# Designing an antibody Fv against YafY

The target is the DNA-binding transcriptional regulator YafY from Paenibacillaceae, possibly a single domain of it: MFKELKRYAGRQVHIIYWDRKGAMTQRRIRIQTVDDMLLRAYCCERKAPRVFAVNRVLAVFPANEEAVSSRK

The starting Fv is: VH: QVQLQQSGAELAKPGASVNLSCKASGYTSTFYLAHWVKQRPGQGLEWIGYIYIDRGRISYNQQFKDKATLTADKSSSTAYMQLSRLTYEDSSVYYCARVEFNPRTGILAMHVWGTGTTVTVSS VL: DVLMTQIPLSLPVSLGDQASISCRSSQNLLASDGNTYLEWYLQKPGQSPKLLIYKVSNRASGVPDRFSGSGSGTDFTLKISRVEAEDLGVYYCFQSSHSQHTFGSGTKLEIK

The predicted pose of the binder on its target:
Amino acid sequence: MFKELKRYAGRQVHIIYWDRKGAMTQRRIRIQTVDDMLLRAYCCERKAPRVFAVNRVLAVFPANEEAVSSRK
Amino acid sequence: QVQLQQSGAELAKPGASVNLSCKASGYTSTFYLAHWVKQRPGQGLEWIGYIYIDRGRISYNQQFKDKATLTADKSSSTAYMQLSRLTYEDSSVYYCARVEFNPRTGILAMHVWGTGTTVTVSS
Amino acid sequence: DVLMTQIPLSLPVSLGDQASISCRSSQNLLASDGNTYLEWYLQKPGQSPKLLIYKVSNRASGVPDRFSGSGSGTDFTLKISRVEAEDLGVYYCFQSSHSQHTFGSGTKLEIK
């Protein structure tokens, strides 16, 4: 997961995040920095910085398809 | 179109175990989260648990923790459920359901369902 | 455990009627990300369940506009503005905001 997230540094992504209560959540974020423990990002929906645990990120997907659609 | 192929009907005796499978086919995303759902004849739906194939994350309904064992094979896109120590109350249809995550919509719901596997426990 | 209570258990209607189904949870369904993971499923006779609504009010692909979901916190409603024959079956609410995911008991929509 760390390697996957690091590839998207500076880009917008969707993440699937397993929270501390064990619930599965989803977010659209812009990745700022990534180390082996922490993902520091900007939450696009909340317009605020957020910190995520890398070991709780289940999946990451590029978020560039919505930008293509909005050109029309 | 994603399709879920569930294994065939099972006939088993009390005390035995059965293994159910659920294989995804067709156009699929890279995200593979499989839920299992029980339905006794004429009754409602009961959530058993889920497995996230890629990371091996599993969540169980506590009522099924000692009944069901979830596993998966990422290379074949197949989820498995073993039901152990079968009783007559385990006679049910068992559905698998997949979360089909589309980045544009962000759906985390059970969007794709199998047709179910009937398990009959009989002496 | 999060208990999901559906009212009514059986809802007899005439075709073209408006139908309203209630789902109440024993705990708040607001998740840590600010979303509410409350879903509605329809199971027609002899079929697998099908997703109708996700995150309270969003229609799944191919679901007609006559279906609408609303609510927050612990109280949720599914409305059908004009019931059609294809809408008959059992409706289930479902929550995944908590790690112990729970179906409601079901509401059977049937002809009077």

Numbering is sequential along each chain. Antibody residues carry VH or VL, and target residues have no prefix. Structures and effects on binding are computed estimates, presumably reasonable but never measured.

The site lies mostly on β-strands. The heavy chain covers a largely hydrophobic surface formed by H14, I16, W18, M24, L58, A59 and F61, while the light chain meets a more polar stretch around D19, G22, T25, Q26 and R27. Each variant is compared with its parent sequence, the best design up to that point.

1. VH F101I + VH I107S is a poorer predicted binder and is dropped. In the parent sequence, VH F101 in CDR-H3 rests against H14, I16 and F61, whereas VH I107 only grazes Q26. The variant cannot be placed reliably on the target, so there are no new contacts to interpret.

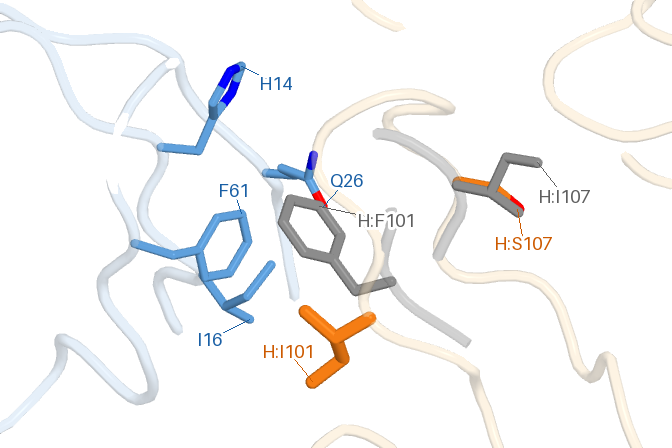
VH F101I + VH I107S beside H14, I16, Q26 and F61, with old side chains in gray, new ones in orange and target residues in blue. Only one of the repeated predictions is pictured each time, with dashes for its possible hydrogen bonds; the discussion ignores those that don't recur across predictions.

2. With VH R57I + VL D33S, computed binding goes up, and this becomes the parent sequence. The isoleucine keeps the arginine's contact with W18 and adds L58, while VH R55 takes over hydrogen bonding to the N55 backbone. VL S33 lies against T25 and R27, as the aspartate did. A nonpolar side chain plausibly suits W18 and L58, though either change could be responsible.

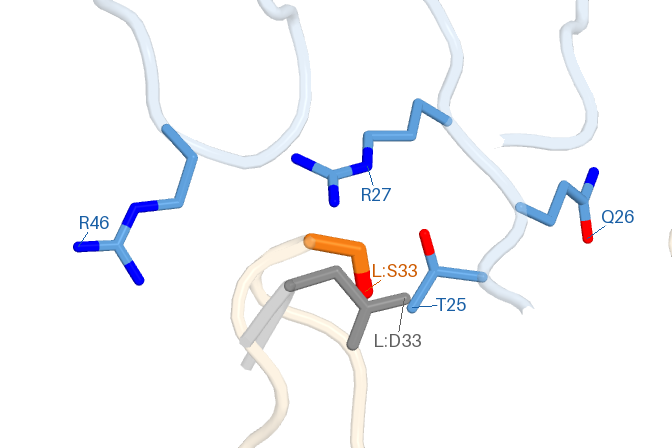
VL D33S with T25, Q26, R27 and R46.

3. VH R55Q + VL A31D is strongly disfavored by the calculation and is discarded. The arginine bonded to the N55 backbone and leaned on L58, but the shorter glutamine hardly reaches V57 and L58. VL D31 makes little contact itself, and its neighbor VL S32 loses its hydrogen bonds to D19 and R27. The penalty could come from either chain.

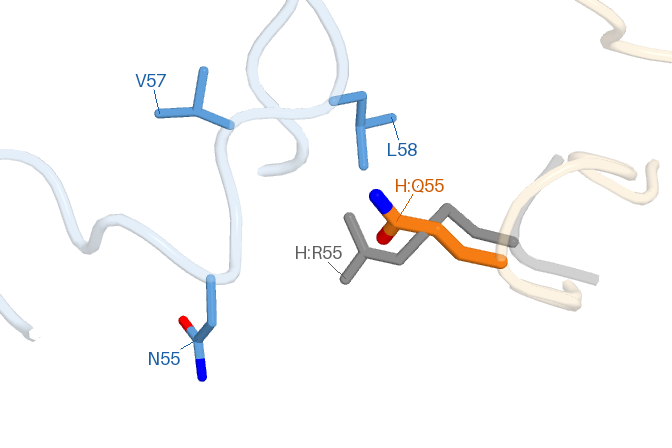
VH R55Q with N55, V57 and L58.

4. With VH L33D + VH Y52I + VH F101G + VL N35D, the modelled interface deteriorates, and the parent sequence stands. Every change removes something. VH D33 leaves M24, VH I52 lacks the tyrosine's hydrogen bond to the L58 backbone, VH G101 has no side chain to cover H14, I16, Q26 and F61, and VL D35 gives up a bond to the Q26 backbone. These losses cannot be weighed separately.

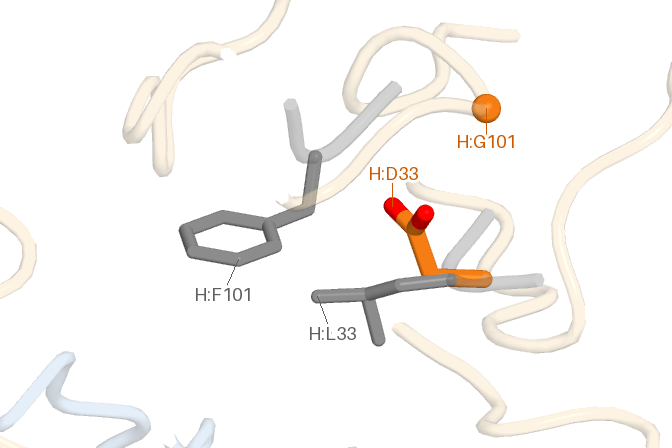
VH F101G + VH L33D, with the old binder overlaid on the new pose and no target residue near enough to draw.

5. VH I53P + VL S99A is a better predicted binder, and both changes are carried forward. VH position 53 has no stable target contact before or after, and VL A99 sits on G22 like the serine. The gain appears at VH F31, which now reaches L58 and F61. Proline may shape CDR-H2 so that the adjacent loop settles better, but the changes are not tested apart.

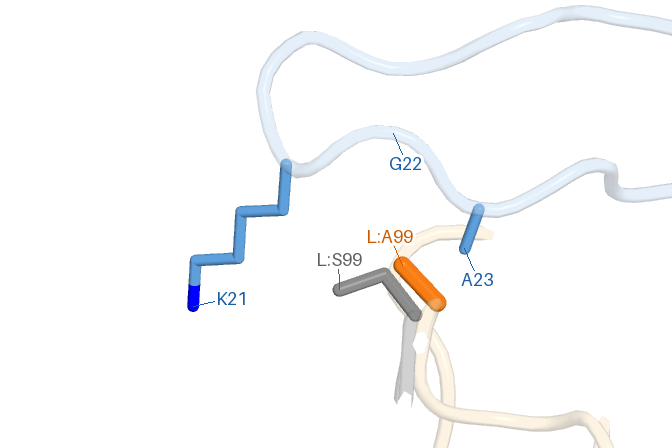
VL S99A next to K21, G22 and A23.

6. For VH I57R + VH P103T + VL S33D + VL A99Y, computed binding goes down, and none is kept. The pose shifts, with VL Y99 reaching W18 and K21 and VH R55 forming a salt bridge with E4. In exchange, VH R55 loses its bonds to the N55 and V57 backbones, VH position 57 loses M24, and the backbone at VH position 103 no longer bonds to H14. The new contacts apparently do not repay the old.

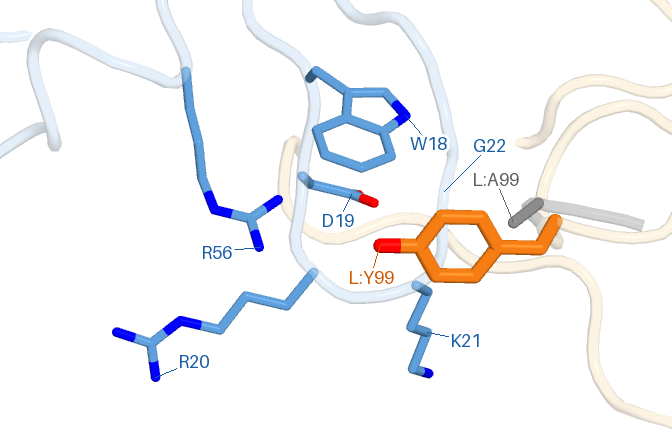
VL A99Y near W18, D19, K21 and G22, with the old binder overlaid on the new pose.

7. VH T30Y + VH F31L leaves computed binding about level, and the parent sequence is retained. VH Y30 finds no lasting contact. The leucine holds only F61, where phenylalanine also covered I16, L58 and A59, and VH L108 replaces VH F101 against Q26. The contacts do not explain why this thinner packing costs so little.

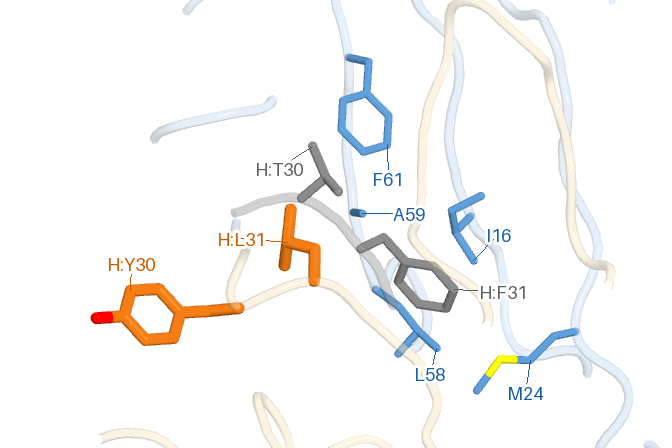
VH T30Y + VH F31L with I16, M24, L58, A59 and F61.

8. VH F101N + VL A99Y is disfavored by the calculation and set aside. The small, polar asparagine keeps none of the ring's contacts with H14, I16, Q26 and F61, and the VH P103 backbone loses its bond to H14. VL Y99 touches G22, as alanine did. Although VH L108 picks up I16 and Q26, the missing ring is the likelier cause.

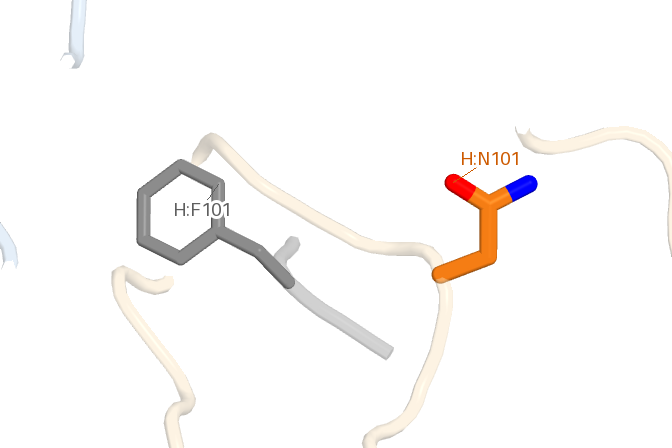
VH F101N, with the old binder overlaid on the new pose and no target residue within drawing range.

9. VH F101R + VL S97G gives a poorer predicted binder, so the parent sequence stays. Arginine retains only F61, and the bond from VH P103 to H14 goes again. VL position 97 merely brushes A23 either way. VH I107 and VH L108 move onto I16, but their packing and a long charged side chain seem not to replace an aromatic face.

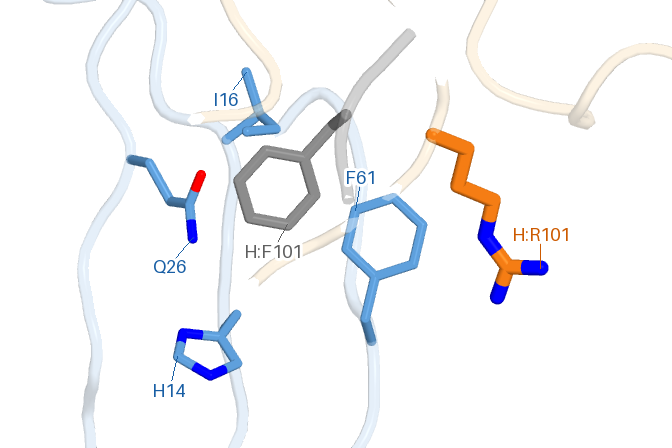
VH F101R with H14, I16, Q26 and F61.

10. With VH D54K + VH V99T + VL N35F + VL H101N, the modelled interface improves, and all four enter the parent sequence. Only VL F35 steadily touches the target, trading a hydrogen bond to the Q26 backbone for packing against Q26 and E45. Nearby, VL K55 gains a bond to Q26 and the VL S32 backbone gains one to R27, although VH R55 lets go of V57 and L58. The ring may suit the methylene groups of Q26 and E45, but the other changes could contribute indirectly.

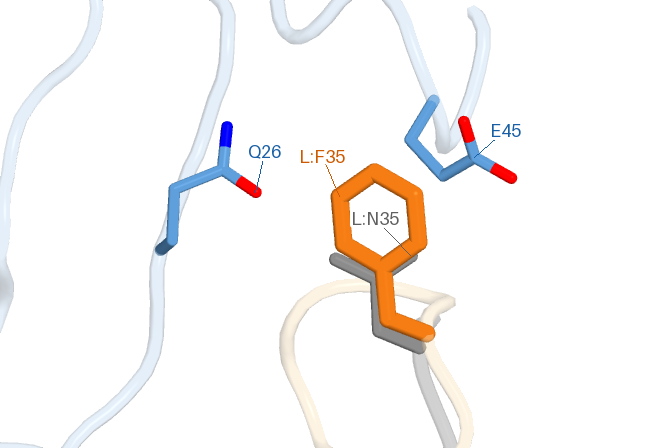
VL N35F beside Q26 and E45.

11. VH I57R + VL S33N sends computed binding down and is not adopted. Arginine touches only W18, where isoleucine also covered M24 and L58. The asparagine adds a bond to the Q26 backbone, but the newly gained bonds from VL S32 and VL K55 disappear. As in variants 2 and 6, isoleucine at VH position 57 is on the favored side, though VL position 33 changes with it each time.

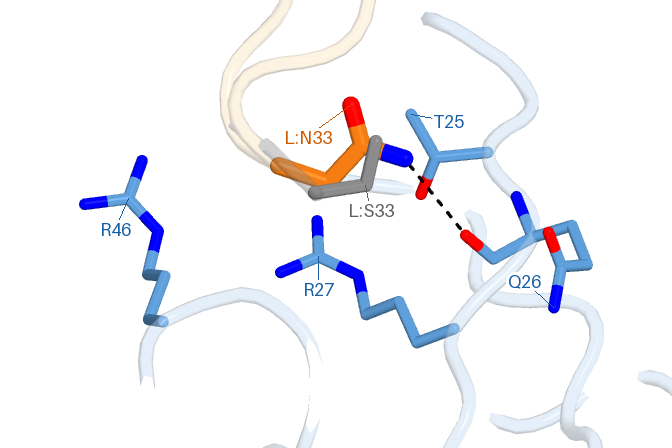
VL S33N with T25, Q26, R27 and R46.

12. VH F101A + VL S97G is a poorer predicted binder and goes no further. Alanine reaches F61 but leaves H14, I16 and Q26. The glycine remains marginal at A23, while VL S32 loses hydrogen bonds to D19 and R27. Nonpolar character alone seems insufficient at VH position 101, presumably because a methyl group covers so little surface.

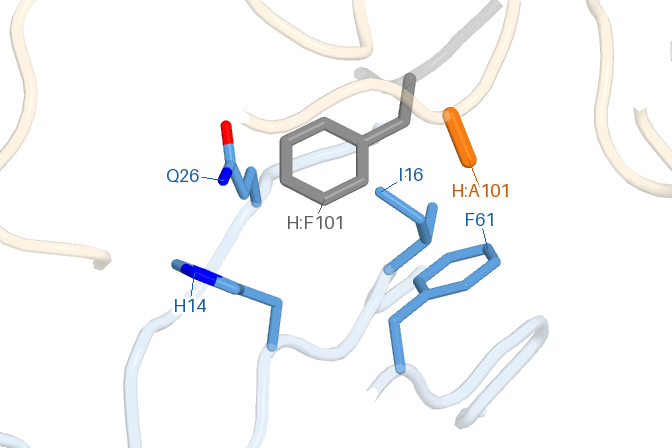
VH F101A with H14, I16, Q26 and F61.

13. VH F101Y + VL A99S is neither clearly favored nor disfavored by the calculation, and the parent sequence remains. Tyrosine preserves all the phenylalanine's packing and adds a hydrogen bond to H14, while serine stays on G22. This supports the idea that the ring is what matters. The extra bond brings no evident gain, perhaps because the hydroxyl must shed water or because the serine offsets it.

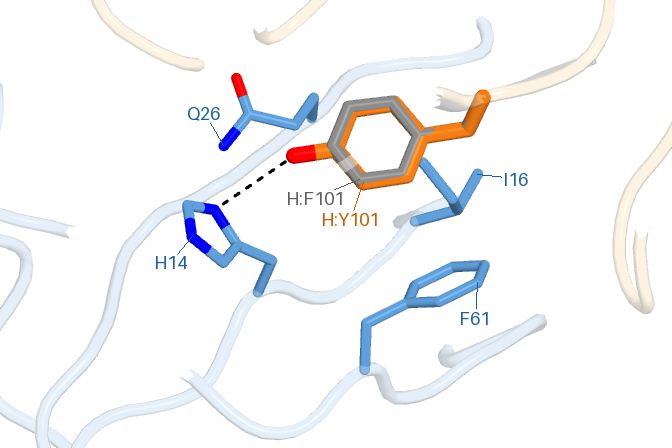
VH F101Y with H14, I16, Q26 and F61.

14. With VH Y52V + VL A31T + VL S33I + VL F35H, the modelled interface deteriorates sharply, and the variant is rejected. Valine loses both the tyrosine's packing on L58 and its bond to that residue's backbone. VL I33 still meets T25 and R27, but VL H35 keeps only E45, VL T31 is out of steady contact, and VL S32 releases D19. Damage in both CDR-H2 and CDR-L1 may explain the size of the drop.

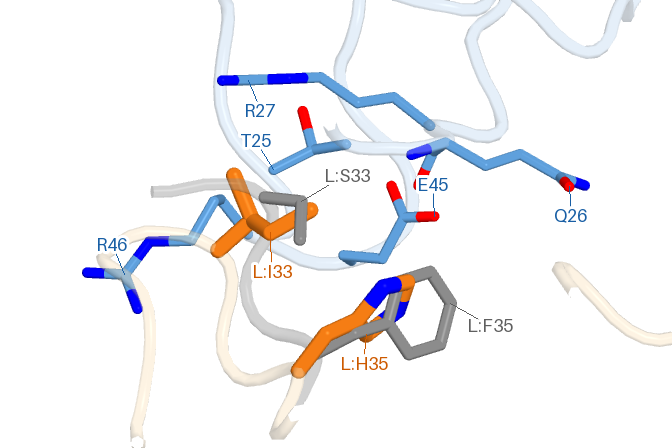
VL S33I + VL F35H with T25, Q26, R27, E45 and R46.

15. VH F31G + VH L33S + VL A31D + VL S32A is a far poorer predicted binder and is abandoned. The heavy-chain changes strip their packing from I16, L58, A59 and F61 and weaken it at M24. VL A32 has no hydroxyl for D19 and R27, keeping only a backbone bond to R46. VL D31 also brings a negative charge close to D19, which probably adds repulsion.

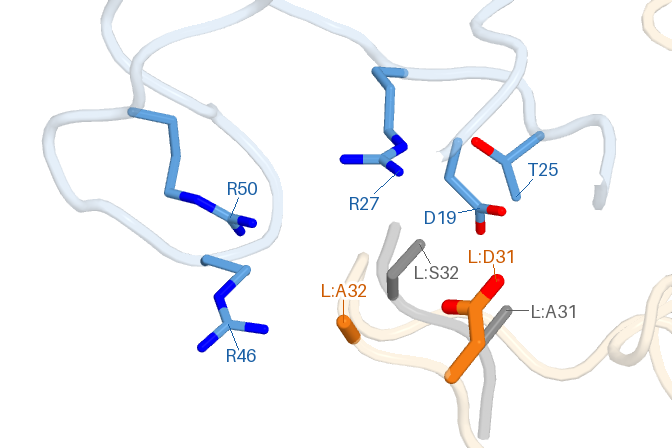
VL A31D + VL S32A with D19, T25, R27, R46 and R50.

16. After VH Y50W + VL K55N, computed binding is essentially unchanged, and neither is taken forward. Tryptophan lies on M24 as tyrosine did, while asparagine gives up the lysine's bond to Q26. VH I57 loses M24 and L58, but VH F31, VH R55 and VH L108 gain M24, L58 and Q26 respectively, so the exchanges may cancel.

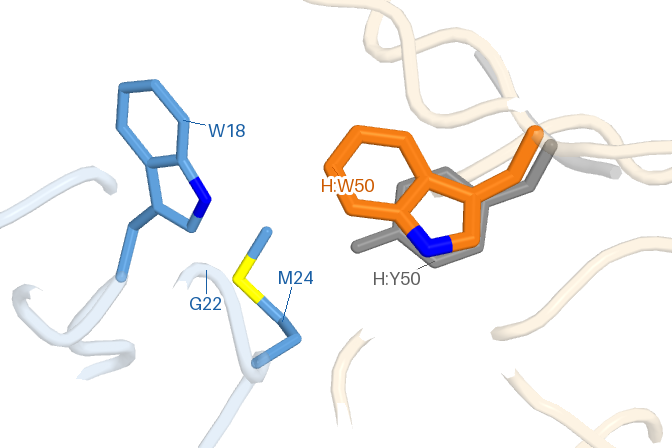
VH Y50W with W18, G22 and M24.

17. With VH Y52W + VL S33Q, computed binding goes down steeply, and the parent sequence is kept. Tryptophan still rests on L58 but does not bond to its backbone. Glutamine still meets T25 and R27, yet VL S32 loses bonds to D19 and R27, and VL K55 loses its bond to Q26. The larger side chains seem to preserve packing at the expense of hydrogen-bond geometry.

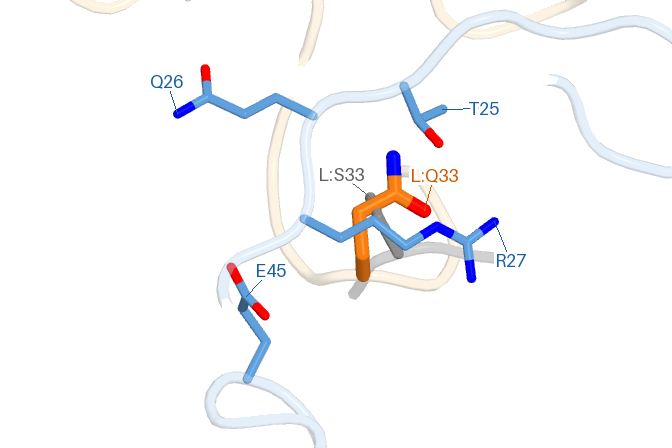
VL S33Q with T25, Q26, R27 and E45.

The best design is variant 10, a far better predicted binder than the start, with a confidently modelled interface. It carries VH I53P + VH D54K + VH R57I + VH V99T + VL D33S + VL N35F + VL S99A + VL H101N.

Its sequence is: VH: QVQLQQSGAELAKPGASVNLSCKASGYTSTFYLAHWVKQRPGQGLEWIGYIYPKRGIISYNQQFKDKATLTADKSSSTAYMQLSRLTYEDSSVYYCARTEFNPRTGILAMHVWGTGTTVTVSS VL: DVLMTQIPLSLPVSLGDQASISCRSSQNLLASSGFTYLEWYLQKPGQSPKLLIYKVSNRASGVPDRFSGSGSGTDFTLKISRVEAEDLGVYYCFQSSHAQNTFGSGTKLEIK

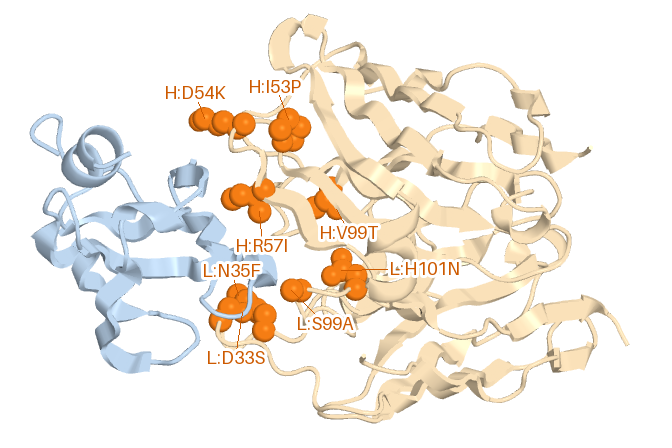
The whole final complex, with the target in pale blue, the binder in pale orange and side chains that differ from the start as orange spheres.

On the hydrophobic surface, the predictions favor an aromatic ring, phenylalanine or tyrosine, at VH position 101 over H14, I16, Q26 and F61. They also favor VH Y52 and VH R55 for bonding to the L58 and N55 backbones, and nonpolar VH I57 across W18, M24 and L58. VH L33 adds packing on M24. VH positions 31 and 50 look more tolerant, accepting leucine and tryptophan respectively.

On the polar stretch, the favored arrangement has VL S32 bonding to D19 and R27, a small serine at VL position 33 against T25 and R27, and VL F35 over Q26 and E45. Alanine or serine suffices at VL position 99, opposite G22.

The predictions argue against a nonaromatic residue at VH position 101, replacing VH Y52, arginine at VH position 57, aspartate at VL position 31 near D19, and extra bulk at VL positions 33 and 99. Since every variant combines changes, these preferences are inferred from patterns rather than isolated tests. Overall, the predictions favor adding packing while keeping the main hydrogen bonds to L58, N55, D19 and R27 in place.